Q: What is the target, and where does the nanobody sit on it?

A: It is an Rrf2 family transcriptional regulator from Hyphomicrobiales, possibly a single domain. The site spans helices, strands and loops. All structures and binding outcomes here are computed, not measured.

Q: Here is the target: MRLNAATNGALRILMACRNDRPLTMPEMTRQLGLTQALVIKTCNELMQAGVLVGQRGRGGGYRLARPASGIGALEIIDLFEAKENLFPCRVGESGECRILSLCKLRRACEKAHAAFRGELELLTVADLALDLGAGDA

And the starting nanobody, numbered sequentially like the target: QVQLQESGGGLVQAGGSLRLSCAGSGRILDAFFVAWFRQAPGKEREFVSSIYFKSGRIVYRDSVKGRFTIARDNAANAVYLQMNSLKPEDTAVYYCAAFYSSDGKVYWGQGTQVTVSS

The predicted pose of the binder on its target:
Amino acid sequence: MRLNAATNGALRILMACRNDRPLTMPEMTRQLGLTQALVIKTCNELMQAGVLVGQRGRGGGYRLARPASGIGALEIIDLFEAKENLFPCRVGESGECRILSLCKLRRACEKAHAAFRGELELLTVADLALDLGAGDA
Amino acid sequence: QVQLQESGGGLVQAGGSLRLSCAGSGRILDAFFVAWFRQAPGKEREFVSSIYFKSGRIVYRDSVKGRFTIARDNAANAVYLQMNSLKPEDTAVYYCAAFYSSDGKVYWGQGTQVTVSS
């Protein structure tokens, strides 16, 4: 399972963001290992979606627009990931898979995908928040 | 394309109540979540409340907790925001937003004005 760069970047940014202080561009690029271009694009999309708000003043930055406990991990994934079938099966006109092993694989992957979503369904930004000050850097 | 429409705004005295409603051209209750935001003149848009339909999770901005209630109305295919004990600080244009996992998009309404006089 691989999340695209925007999804990965968005989640890193949100795990580092807070409601009570802005996270600045240098903090995002240096501490999170993100390019400035990705940060700008990703933060603009998060602002349009009501997840971040821009902070005016010295240095600028971004803060969470909603409480961290009210921002689901799954909503961020869905915001940035394409909605394509995991295994687009080209079957006959009946729409059924003609190769039994491919049907078993597709069902297994669908089950794994549902389990992936189930694990994330109740997970919030608050559950994932980074502690960047605890001496890890 | 989903279109959202807010209703129920108006002028009310401090301490009063209003009920905002958000309905859409599509099925608003098929959304992953619905949220209310507000924006006062010269200020940034701010979060008010949200409801996640599958989990049932409800979140409020601290300043409205205990005074505002978000809920769904299944029969009307709508989400409402009951606003009690209104204060002049609650004066704003109120927007609903709905996020649909099916297309990964957030849809915004056009807003409804709420004015609380002192």

What does the nanobody's F99K do?

A: F99, in CDR3, rests against target E75, D78 and L79. Predicted binding is much weaker with lysine. No reliable pose emerges, suggesting that a charge complementary to those acids cannot replace the ring's packing.

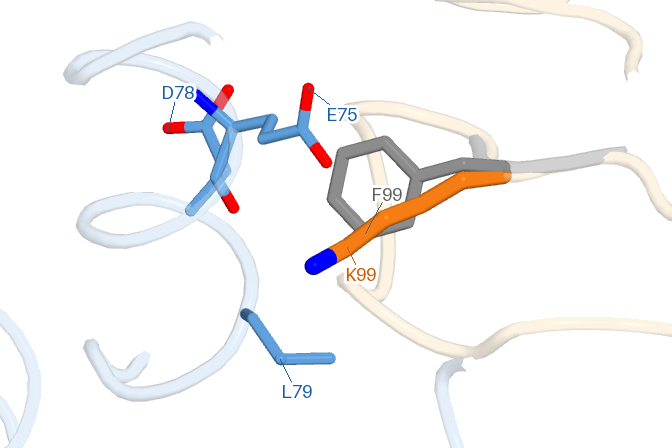
F99K laid onto the earlier pose beside target E75, D78 and L79, with the old side chain gray, the new orange and target residues blue. In every panel, a dashed line is a polar contact in that particular model; the discussion ignores those that don't recur across predictions.

Q: What about S102E?

A: S102, in CDR3, only grazes target K83. Predicted binding is essentially unchanged. Glutamate also just brushes K83, so this position seems peripheral.

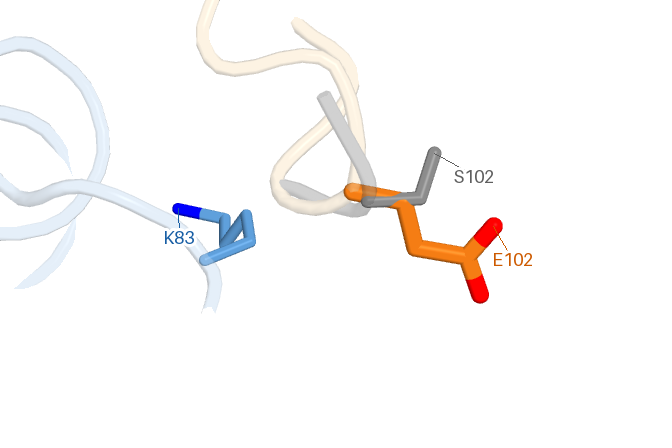
S102E beside target K83.

Q: And F33K+Y52K?

A: F33, in CDR1, packs against target R66 and E75. Y52, in CDR2, hydrogen-bonds to both and to the target's G70 backbone. This design is predicted to bind far worse. Its pose is uncertain; lost aromatic packing or repulsion from R66 could be responsible, but neither mutation is isolated.

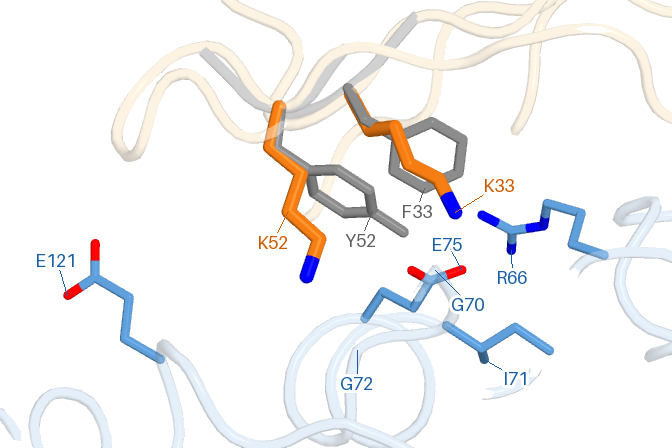
F33K+Y52K laid onto the earlier pose near target R66, G70 and E75.

Q: How does F33Y+V106F fare?

A: F33 touches target R66 and E75, while V106, in CDR3, touches target A49. Predicted binding is sharply reduced. There is no dependable pose, and either enlarged side chain might crowd the interface.

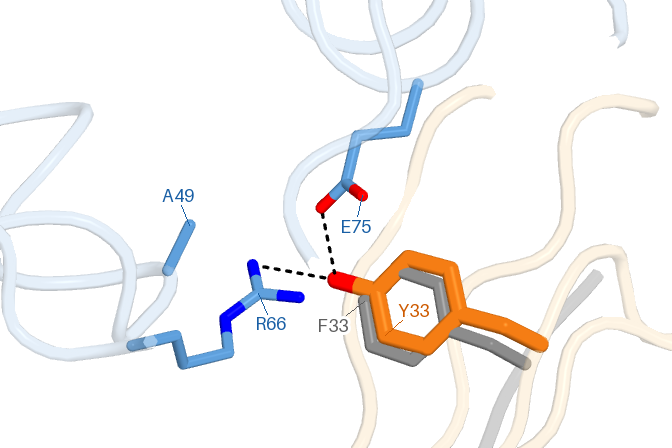
F33Y with target A49, R66 and E75.

Q: What happens with V59A?

A: V59, in CDR2, lies against target loop residues P67 and G70. Predicted binding is weaker. The placement becomes uncertain, perhaps because alanine is too short to cover that loop.

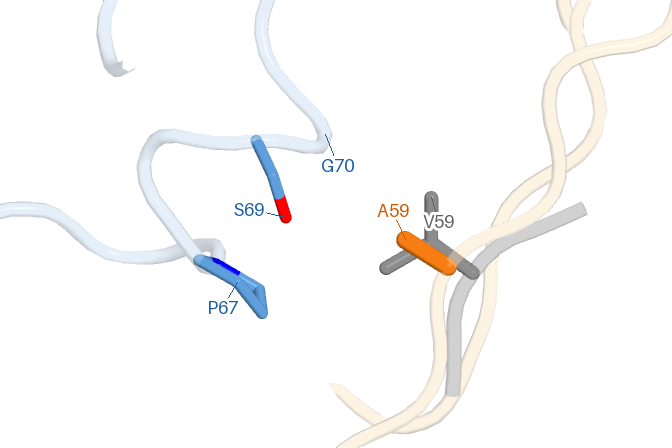
V59A beside target P67, S69 and G70.

Q: And F99W?

A: F99's ring meets target E75, D78 and L79. With tryptophan, the design is predicted to bind much worse. No convincing pose results; the larger ring may not fit.

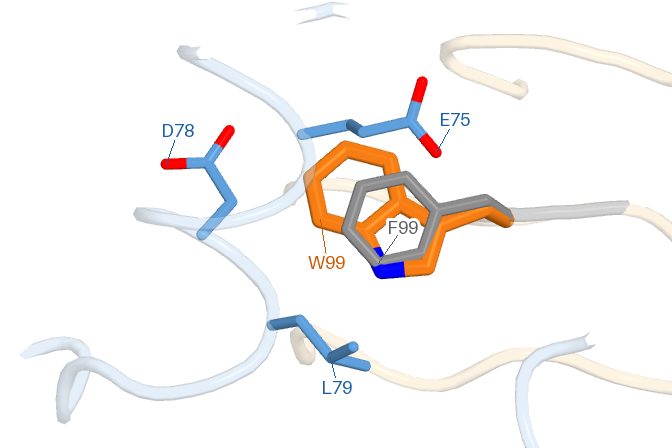
F99W laid onto the earlier pose near target E75, D78 and L79.

Q: What does F33L do?

A: F33 contacts target R66 and E75. Predicted binding is improved, making this the working design. Leucine keeps the E75 contact and gives up R66, so a smaller hydrophobic group may fit more comfortably.

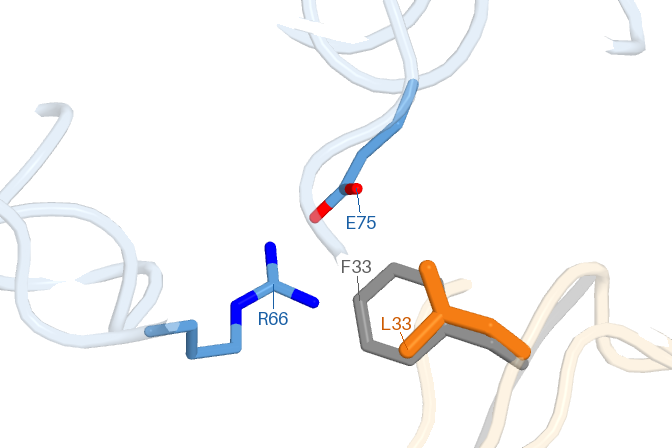
F33L beside target R66 and E75.

Q: What about S50R?

A: The nanobody's S50, in CDR2, has no consistent target contact. Arginine makes predicted binding far weaker than the working design's. Without a reliable pose, crowding and repulsion from nearby target R66 are only guesses.

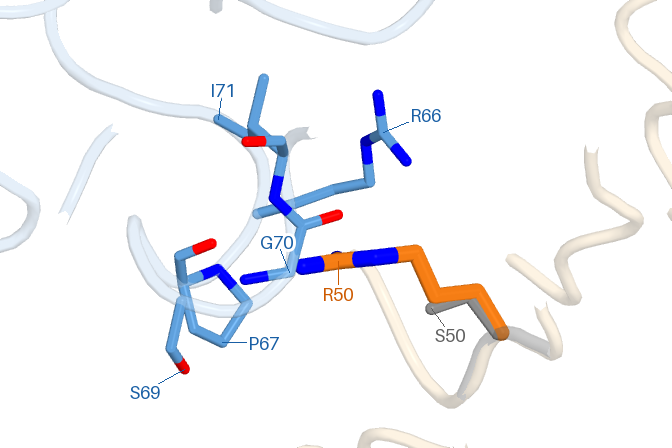
S50R laid onto the earlier pose near target R66, P67 and G70.

Q: And Y52F+V106L?

A: Y52 now packs on target G70 and hydrogen-bonds to E75 and the G70 and G72 backbones; V106 touches target A49. Predicted binding stays about level, so neither mutation is kept. F52 lies along target G70, I71 and G72, and L106 still meets A49, but the nanobody's W108 loses target Q48 and G50. Gains and losses may cancel.

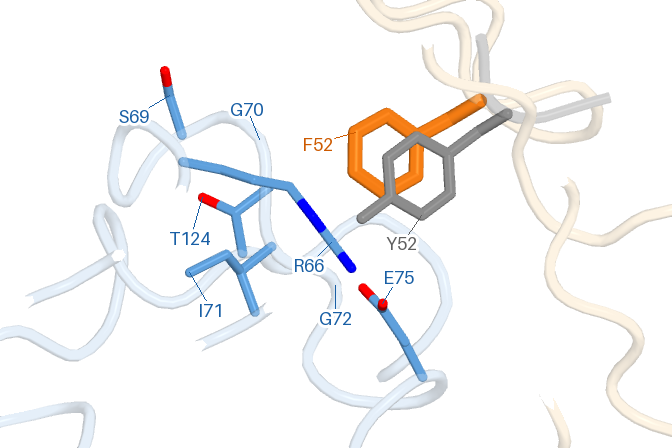
Y52F near target G70, I71, G72 and E75.

Q: How about R57L+S101V?

A: R57, in CDR2, hydrogen-bonds to the target's L122 backbone, and S101, in CDR3, to target D78. Predicted binding is greatly reduced. The pose is unresolved. Neither new side chain can hydrogen-bond, though which loss matters more is unknown.

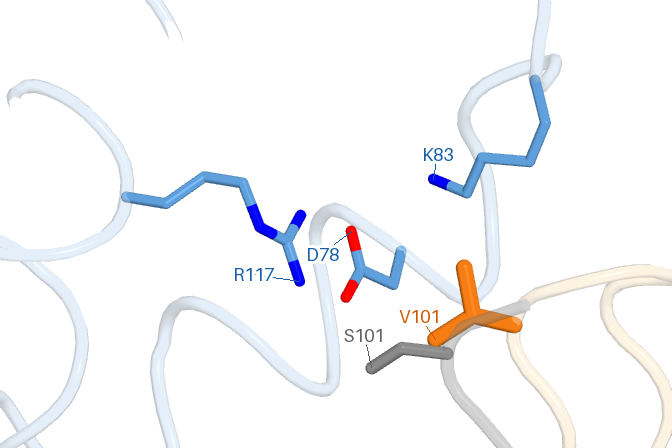
S101V near target D78, K83 and R117.

Q: What does F99W do with L33 present?

A: F99 still packs against target E75, D78 and L79. Again, predicted binding is much weaker. Tryptophan only skims target A49, R66 and E75, and the nanobody's Y52 and V59 lose packing on G70 and P67 respectively. The bulkier ring probably displaces the interface.

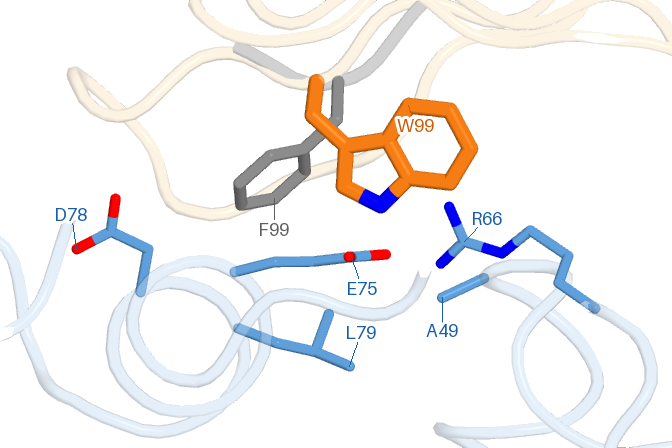
F99W with target A49, R66, E75, D78 and L79.

Q: And L33A?

A: L33 leans on target E75. The design is predicted to bind worse. Alanine makes no lasting target contact, suggesting that this position needs moderate bulk.

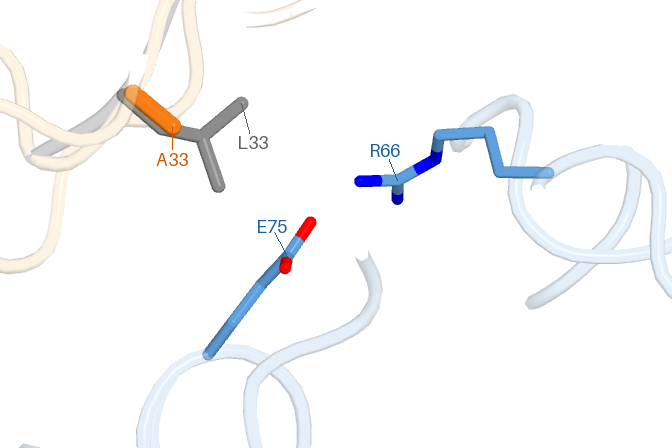
L33A beside target R66 and E75.

Q: What about Y52F alone?

A: Y52 touches target G70 and hydrogen-bonds to E75 and the G70 and G72 backbones. Predicted binding is stronger, and this becomes the working design. Phenylalanine packs along target G70, I71 and G72. Glycines leave the backbone exposed, which may suit a plain ring better than a hydroxyl-bearing one. The comparison also suggests that V106L offsets this gain in the paired design.

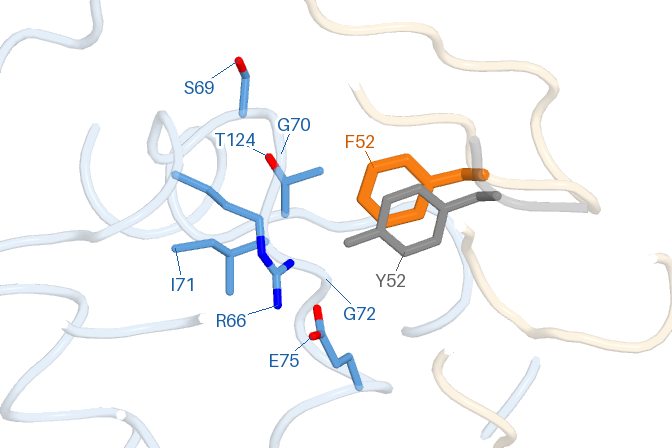
Y52F beside target G70, I71, G72 and E75.

Q: And F52K?

A: F52 covers target G70, I71 and G72. Lysine leaves predicted binding far weaker. No trustworthy pose appears; a flexible, charged chain is probably a poor substitute for a flat ring here.

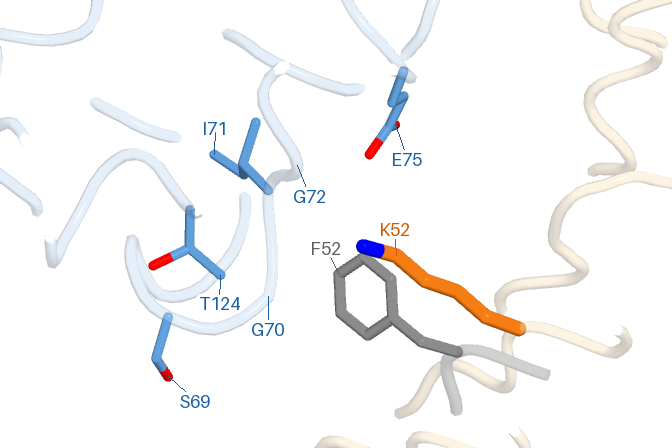
F52K near target G70, I71, G72 and E75.

Q: What does F32Y+S50L do?

A: F32, in CDR1, packs against target L74 and E75, while the nanobody's S50 hardly reaches target G70. The pair is predicted to bind better and joins the working design. Y32 keeps both contacts, adds target G72 and hydrogen-bonds to the target's E121 backbone. L50 packs on G70. Some packing disappears, including L33's on target E75 and F52's on I71. The new contacts plausibly outweigh that, but neither mutation can be credited alone.

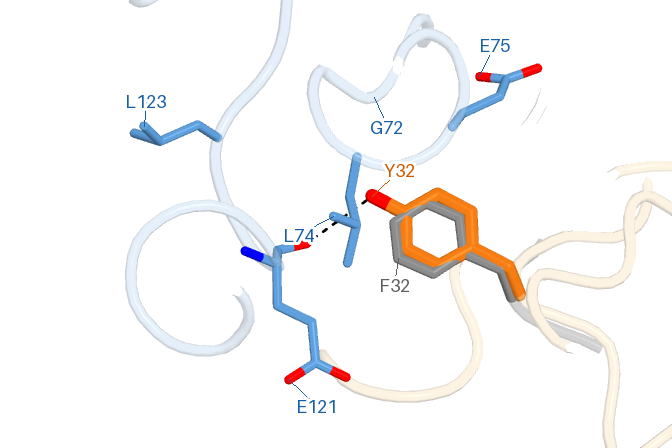
F32Y beside target G72, L74, E75 and E121.

Q: And L50Y?

A: L50 sits against target G70. Predicted binding is heavily reduced. The pose is uncertain; as with arginine, the side chain may be too large for the space.

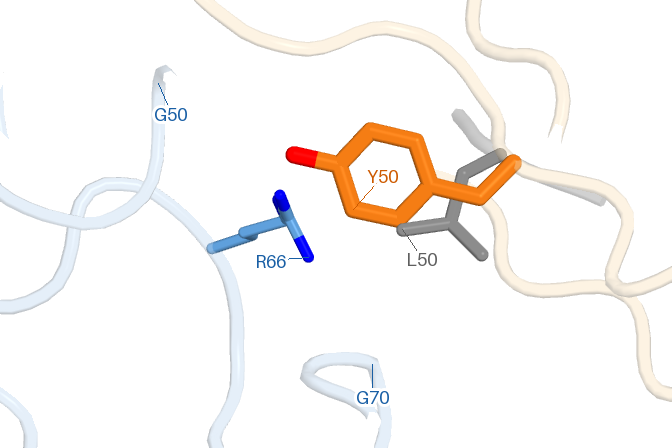
L50Y near target G50, R66 and G70.

Q: Which design is best overall?

A: The one carrying F32Y+F33L+S50L+Y52F. It is predicted to bind far better than the start, with a confidently modelled interface.

Its sequence is: QVQLQESGGGLVQAGGSLRLSCAGSGRILDAYLVAWFRQAPGKEREFVSLIFFKSGRIVYRDSVKGRFTIARDNAANAVYLQMNSLKPEDTAVYYCAAFYSSDGKVYWGQGTQVTVSS

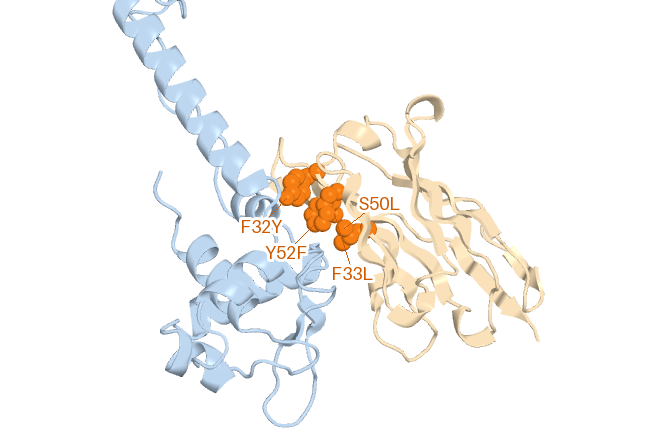
The final complex, with the target pale blue, the nanobody pale orange and side chains differing from the start as orange spheres.

Q: What does this target want from a binder?

A: The predictions favor closely sized, mostly hydrophobic side chains. On the nanobody, that means phenylalanine at 99 against target E75, D78 and L79, phenylalanine at 52 over target G70 and G72, and valine at 59 against target P67. Leucine is favored at 33, although it ends without a steady target contact. Y32 and L50 are supported as a pair.

The modelled interface also retains hydrogen bonds from nanobody R57, S101 and W108 to target L122, D78 and Q48 respectively. Framework F37 and F47 add packing, and framework E44 forms a salt bridge with target R63.

The predictions disfavor lysine at nanobody positions 52 and 99, despite the nearby acids, along with tryptophan at 99, arginine or tyrosine at 50, and alanine at 33 or 59. They also argue against enlarging 106 or making both 57 and 101 hydrophobic, though that evidence comes from paired mutations.